# Nanobody mutations against a Catonella GntR-family transcriptional regulator

Target, a GntR-family transcriptional regulator from Catonella: MAWSLDEGLPIYPQLMDEIRRRIVTEVYKAGDRIPSVRELAAEAEVNANTMQKALSELEREELLVTMRSTGRTVTQDVEKIKGTKKTMAEREISRCMTYMRELGYSMEEIQNLIANYKA

Starting nanobody, numbered sequentially rather than by an antibody scheme: EVQLVESGGGVVQPGGSLRLSCVASRIPFGLISMAWYRQTPGNQRDWLATISSFGTANYADSVKGRFTVSRDNAKNTVYLQMNSLRPEDTALYYCRDSDYDYWGQGTLVTVSS

Backbone model:
Amino acid sequence: MAWSLDEGLPIYPQLMDEIRRRIVTEVYKAGDRIPSVRELAAEAEVNANTMQKALSELEREELLVTMRSTGRTVTQDVEKIKGTKKTMAEREISRCMTYMRELGYSMEEIQNLIANYKA
Amino acid sequence: EVQLVESGGGVVQPGGSLRLSCVASRIPFGLISMAWYRQTPGNQRDWLATISSFGTANYADSVKGRFTVSRDNAKNTVYLQMNSLRPEDTALYYCRDSDYDYWGQGTLVTVSS
């Protein structure tokens, strides 16, 4: 599974976001064990300490859970996963809206562009 | 330089309420998620709540139903309303900019009779 890291930006937040994306898209399903720190660090081609920091922060945010007998797993709390997905989408909308306003688009113009968008 | 300044901490009896504020400066506040954490001595910081730029809130299990996070983007301020306080809520409370990883200095909440 490919990682898409921008070396011009801090690596740590990008690792967190990719793991969040895998969780909200069910690449890692609720309750499932995720790959080890070593496996994820090798896959992402990053230092294991940096990956450990990212995983520890996701655990502090209750998206990952460490259990004595099973290691690190995705939370079983589906509402936390849904909340994360919504927050990630809202962040992307905020970034898009900010850039469009910097280009000089009005809110009405932005709404029209979105309404006419064909994926 | 970015500044996050918490206020509103104090001493309160069990069952009481407090409202914490965090004022942010020199940051694009309307674009970022804000979070509240707390820390007891000898322990790492525990996440309590996150609020998106849209006002969508997520809560830790330990505070769900008792704490409410809100924000006022016009004032660059995030709030934590804490109700039904318990002695185990005694801690140093921090706000955090989740997107750029900036932290405030903290405000102390003491719940005791």

All structures and binding outcomes described here were computed, not measured.

## CDR3 and CDR1

Following R96D, the binder was predicted to bind less tightly than the parent, the starting design. In CDR3, Arg96 had formed salt bridges with the target's Glu57 and Glu61, whereas the mutant could not be reliably placed on the target. Reversing the charge probably turned attraction to these glutamates into repulsion.

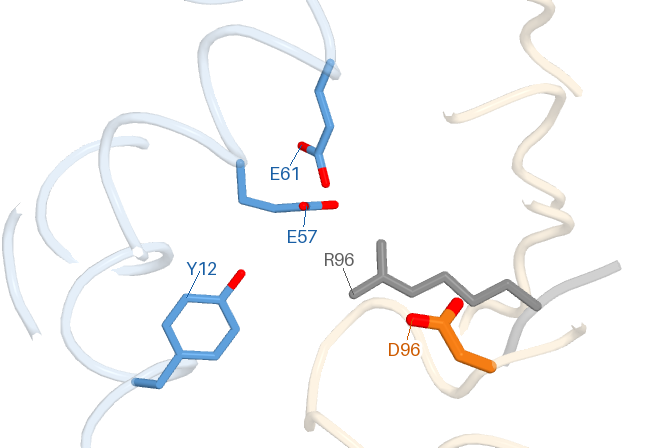
R96D near Tyr12, Glu57 and Glu61, with the old side chain gray, the new one orange and target residues blue. These views use one predicted model apiece and draw its polar contacts as dashes; the discussion ignores those that don't recur across predictions.

Given D101F, the mutant was expected to fall short of the parent in binding. Asp101, also in CDR3, had made no consistent contact with the target, and the phenylalanine version yielded no dependable complex. The contacts did not explain this loss.

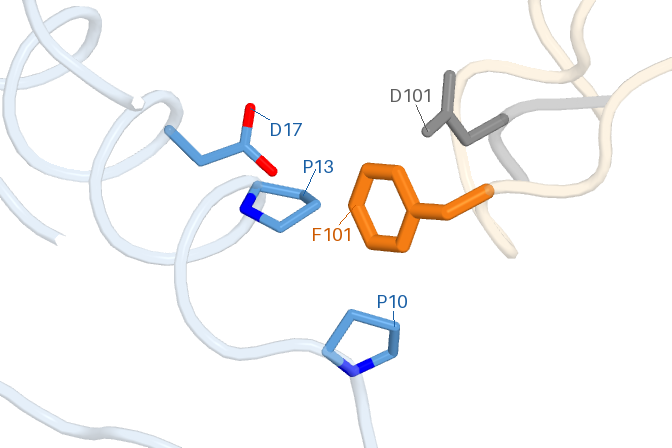
D101F with the target's Pro10, Pro13 and Asp17.

Our model estimated that S33R diminished binding. Ser33 in CDR1 had only grazed the target's Thr87, and with arginine the binding arrangement became uncertain. A long, positive side chain may have been a poor fit so close to the target's own Arg91.

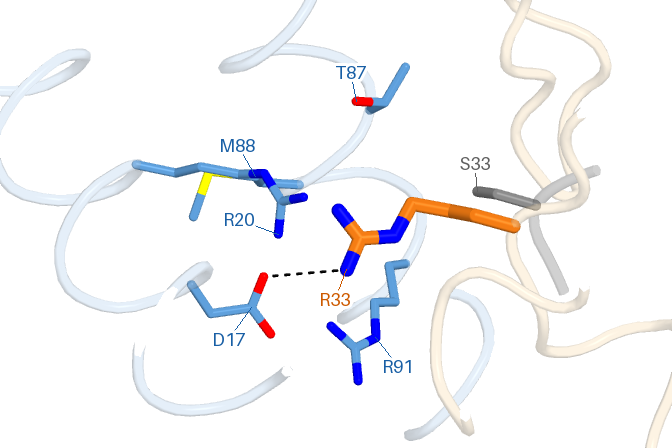
S33R with the target's Arg20, Thr87, Met88 and Arg91.

## CDR2 along the helix bearing Glu90

Owing to F54L, the modelled complex weakened. The ring of the binder's Phe54 had rested against the target's Glu90 and Ile93, while the leucine mutant found no convincing position. Leucine is also hydrophobic, so the ring's broad, flat shape may have mattered.

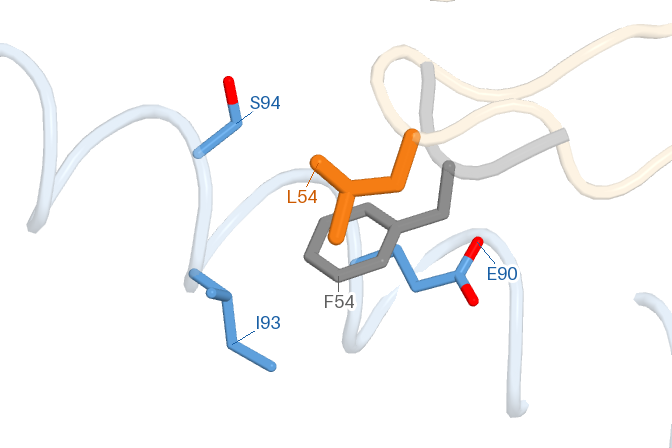
F54L beside the target's Glu90, Ile93 and Ser94.

The binder was next changed by S52R, and the predicted effect was impaired binding. Ser52 had sat against the target's Thr87 and hydrogen-bonded to Glu90. Arginine could in principle pair with that glutamate, but no credible complex emerged, suggesting too little room for it.

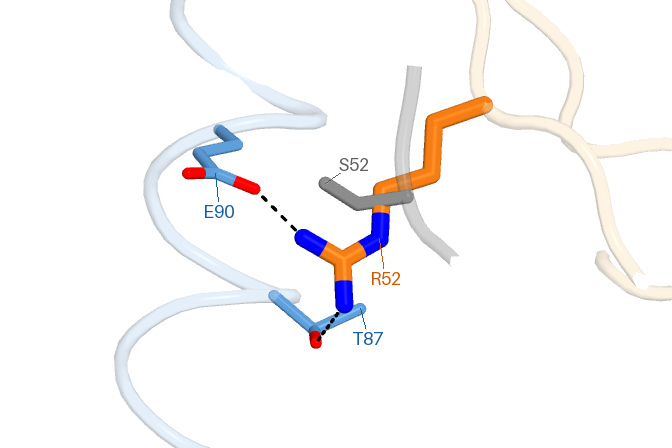
S52R beside the target's Thr87 and Glu90.

Bearing T56D, the binder was computed to bind less strongly. Its Thr56 had leaned on the target's Lys86 and hydrogen-bonded to Glu90, and the mutant's placement was unreliable. Despite the nearby lysine, aspartate probably fared badly because it replaced a hydrogen-bond donor with a negative charge facing Glu90.

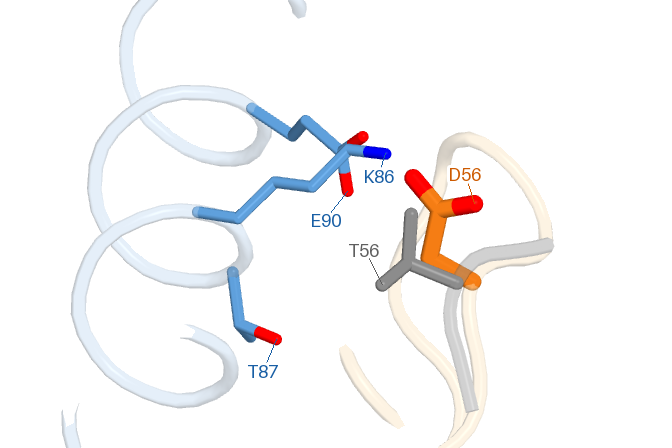
T56D among the target's Lys86, Thr87 and Glu90.

Following F54Y, the binder was expected to hold the target less tightly. Tyrosine kept the aromatic ring that had covered the target's Glu90 and Ile93, yet gave no well-defined complex. Together with the leucine result, this suggested a site sensitive to both shape and polarity, where even an added hydroxyl was costly.

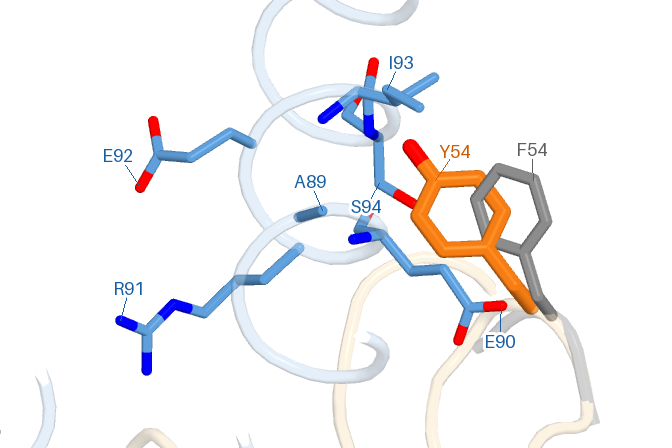
F54Y laid onto the parent's pose, near the target's Glu90, Ile93 and Ser94.

Given S52G, the mutant was predicted to surpass the parent in binding, and it became the new parent. Glycine gave up the serine's hydrogen bond to the target's Glu90 and only brushed that residue and Thr87. The binder's Asn58 also lost its hydrogen bond to Thr87. In exchange, the backbone at binder residues Ser53 and Phe54 gained hydrogen bonds to Glu90. Removing the side chain plausibly let the loop settle around the glutamate and hold it with its main chain.

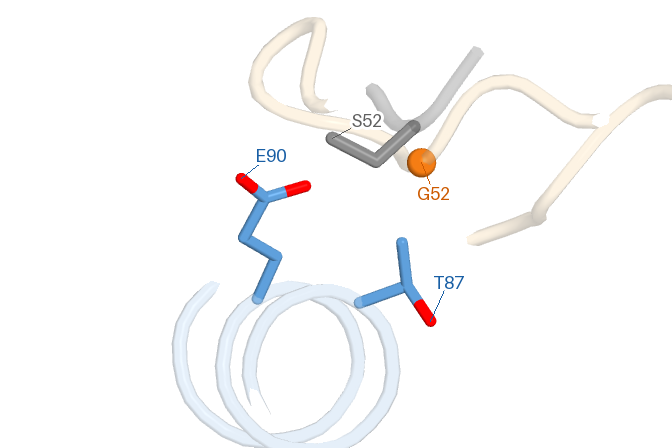
S52G beside the target's Thr87 and Glu90.

Our model estimated that G52Y greatly diminished binding. Where glycine had lain lightly by the target's Thr87 and Glu90, tyrosine left no trustworthy fit. As with arginine, bulk probably pushed CDR2 away from the helix, so the parent kept Gly52.

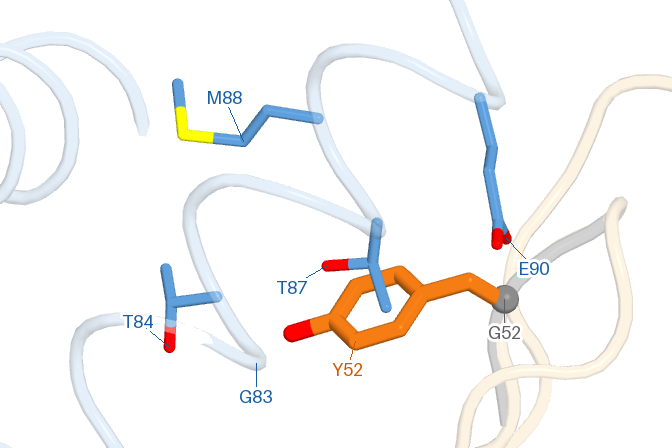
G52Y laid onto the parent's pose, near the target's Thr84, Thr87 and Glu90.

## The far end of CDR2 and the CDR3 arginine

Owing to N58S, the predicted complex weakened. Asn58 in CDR2 had lain against the target's Gly83, which the shorter serine scarcely reached. Glycine leaves an exposed patch on a helix, and the binder seemed to need enough side chain to cover it.

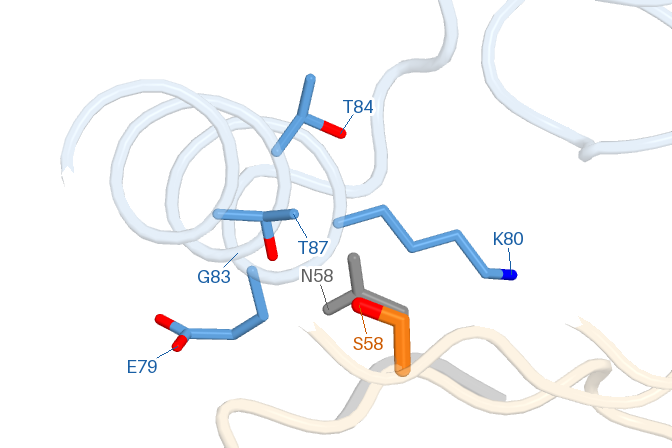
N58S near the target's Lys80, Gly83 and Thr84.

The binder was then changed by T56S, with essentially no net effect on predicted binding. Serine kept the contact with the target's Lys86 and the hydrogen bond to Glu90, and added a backbone hydrogen bond to Glu90, but lost threonine's contact with Thr87. Given the earlier aspartate result, the hydroxyl appeared to matter more than the methyl group. The parent retained Thr56.

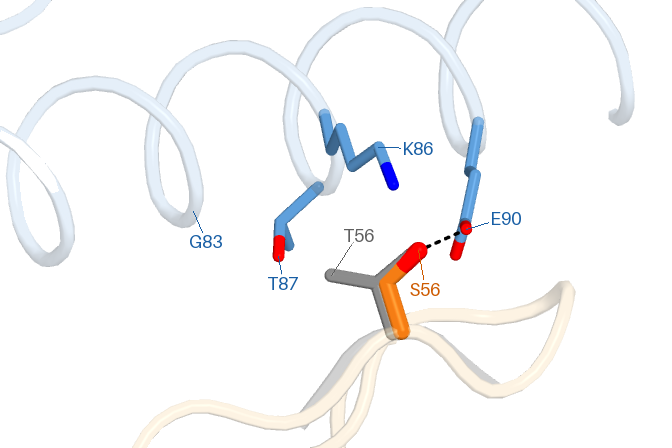
T56S among the target's Lys86, Thr87 and Glu90.

Bearing N58K/R96Y, the binder was predicted to bind far less strongly. In the parent, Asn58 had contacted the target's Gly83, while Arg96 had hydrogen-bonded to Tyr12 and formed a salt bridge with Glu57. The double mutant could not be positioned with any certainty. Tyrosine removed the charge facing Glu57, and lysine added one near the target's Lys80, but their effects could not be separated.

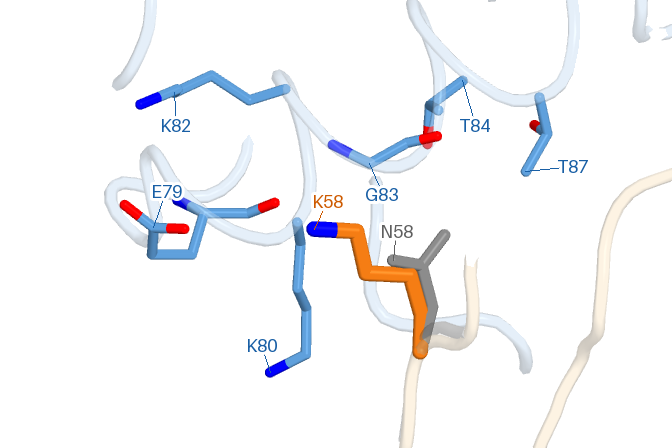
N58K laid onto the parent's pose, near the target's Lys80, Gly83 and Thr84.

Following N58I, the binder was predicted to bind much more tightly, and this mutant became the parent. Isoleucine kept the contact with the target's Gly83 and extended it to Lys80, which the binder's framework Trp47 now touched as well. A branched hydrocarbon probably suited the bare helix surface and the nonpolar stem of the lysine better than an amide had.

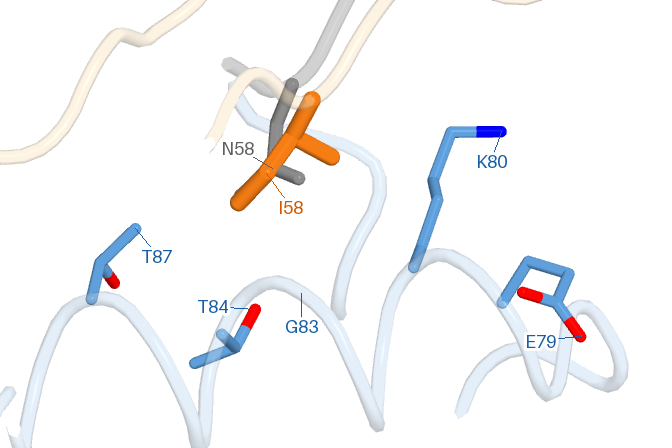
N58I near the target's Lys80, Gly83 and Thr84.

Given R96S, the mutant was expected to fall far short of the parent in binding. Serine could not replace the salt bridge from Arg96 to the target's Glu57, and no reliable complex was found. Because serine is small and neutral, the result suggested that the arginine contributed in its own right, and that repulsion was only part of the earlier problem with aspartate.

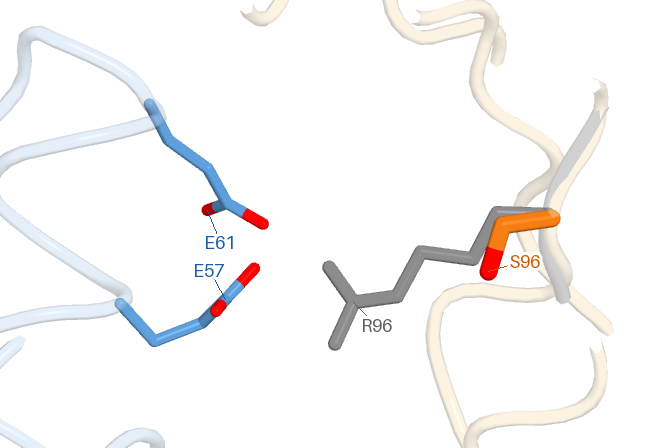
R96S laid onto the parent's pose, with the target's Glu57 and Glu61.

## The loops over Lys80 to Arg95

Our model estimated that S53W/D99E diminished binding. Ser53 in CDR2 had hydrogen-bonded to the target's Ser94 and to the backbone of Glu90. Tryptophan lost those bonds and simply lay against Ser94, although its own backbone still bonded to Glu90. The binder's Leu31 also lost contact with Ser94. In CDR3, lengthening Asp99 to glutamate moved its salt bridge from the target's Arg91 to Arg95. Either crowding by the indole or the change of partner could have been responsible.

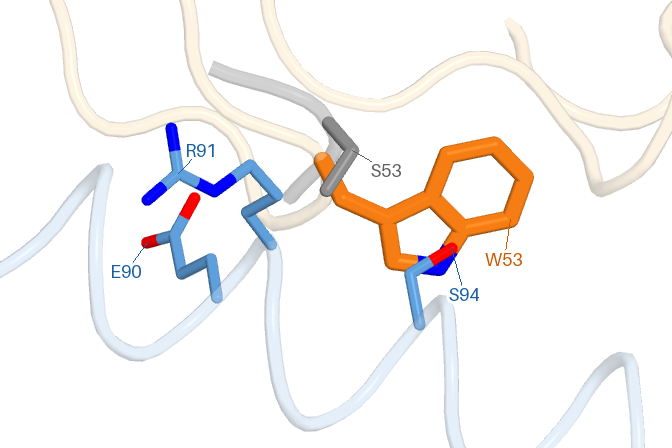
S53W beside the target's Glu90, Arg91 and Ser94.

Owing to I58G, the modelled complex weakened sharply. Glycine removed the side chain that had covered the target's Lys80 and Gly83, and the binder no longer adopted a dependable position. This agreed with the serine result and supported the idea that position 58 needed nonpolar bulk.

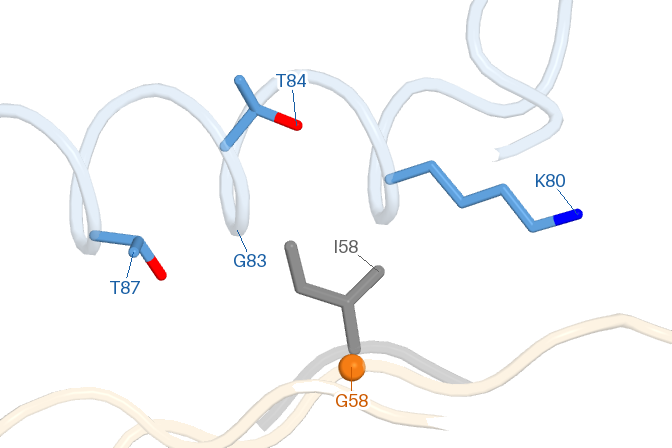
I58G near the target's Lys80, Gly83 and Thr84.

The binder was changed by S33I/S53P, and predicted binding was enhanced, so both mutations passed into the parent. Ser33 had hardly met the target's Thr87, whereas isoleucine pressed against both Thr87 and Arg91. Proline at position 53 traded the serine's hydrogen bonds with Glu90 and Ser94 for close contact with Glu90 and Arg91. The binder's Ile58 also reached the target's Thr84. Better surface fit, perhaps with a stiffer CDR2, may have outweighed the lost bonds, but neither mutation was tested alone.

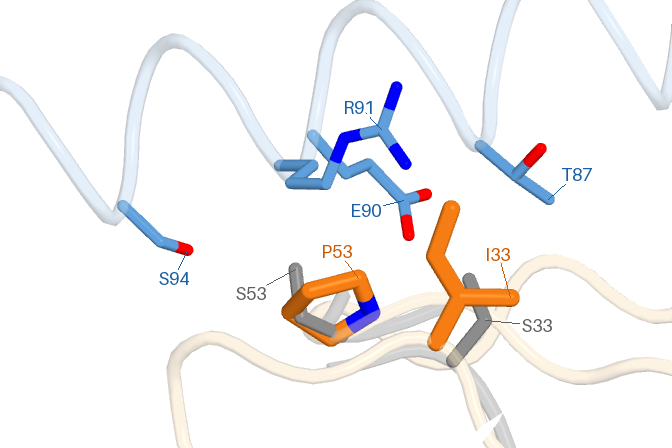
S33I/S53P with the target's Thr87, Glu90, Arg91 and Ser94.

Bearing I33D, the binder was computed to bind about as strongly as the parent, which kept Ile33. Aspartate lost the contact with the target's Thr87 but stayed against Arg91 and formed a salt bridge with it, while the binder's Asp99 lost its own bridge to that arginine. New backbone hydrogen bonds ran from the binder's Gly30 to Ser94 and from its Thr56 to Glu90. Meanwhile, its Leu31 left Thr98, and its Gln44 lost a hydrogen bond to Arg60. Gains and losses apparently balanced, so position 33 did not have to be hydrophobic.

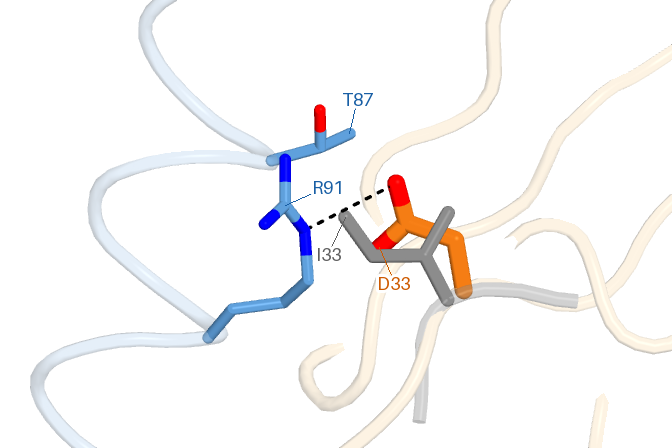
I33D beside the target's Thr87 and Arg91.

Following I33W, the binder was predicted to bind far less tightly, and the mutation was not kept. Tryptophan retained the contacts with the target's Thr87 and Arg91, reached Arg20 and Met88, and hydrogen-bonded to the backbone of Thr87. The binder's Pro53 also gained contact with Ser94. These added contacts did not explain the loss, although the earlier arginine result likewise suggested that large side chains fit poorly here.

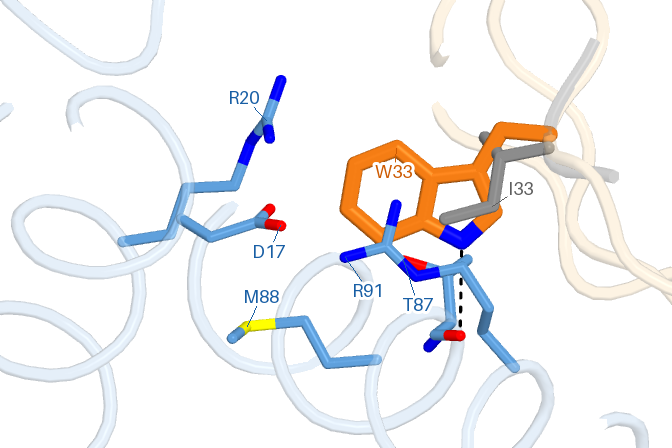
I33W with the target's Arg20, Thr87, Met88 and Arg91.

## What the predictions favor on this target

The best design carried S33I/S52G/S53P/N58I. It had a confidently modelled interface and was predicted to bind far better than the starting nanobody.

Its sequence: EVQLVESGGGVVQPGGSLRLSCVASRIPFGLIIMAWYRQTPGNQRDWLATIGPFGTAIYADSVKGRFTVSRDNAKNTVYLQMNSLRPEDTALYYCRDSDYDYWGQGTLVTVSS

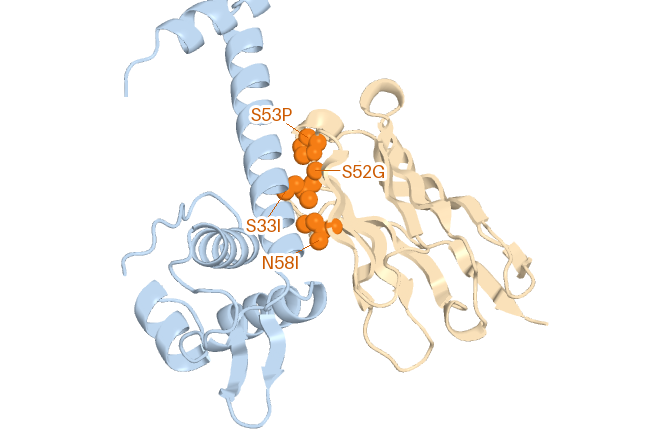
The whole final complex, with the target pale blue, the binder pale orange and the side chains that differ from the start as orange spheres.

The predictions favor a CDR2 that fits closely along the target's helix from Lys80 to Ile93. Glycine at binder position 52 appears to make room for the loop's backbone to bond with Glu90. Position 54 prefers phenylalanine over Glu90 and Ile93, and position 56 prefers threonine or serine, with a hydroxyl to offer Glu90. The largest predicted gain came from isoleucine at position 58, which in the final design covered Lys80, Gly83 and Thr84. Near the target's Arg91, the predictions favor a medium-sized residue at position 33, either isoleucine or aspartate, each modelled alongside Pro53.

The predictions also favor keeping the binder's Arg96 opposite Glu57. Its Asp99 paired with Arg91, although that bridge could be exchanged for one from position 33. Other binder residues contributed contacts but were never mutated, so their preferences remain unknown. Leu31 lay against the target's Ser94, Arg95 and Thr98, and Tyr37 and Gln44 hydrogen-bonded to Glu57 and Arg60, respectively. Trp47 touched Glu61, Glu62 and Lys80, while Asp61 paired with Lys80 despite sitting near the acidic Glu62 and Asp77.

The changes to avoid, according to these predictions, are bulky side chains at 33 or 52, leucine or tyrosine at 54, a negative charge at 56, very small residues at 58, loss of the arginine at 96 and, for unexplained reasons, phenylalanine at 101.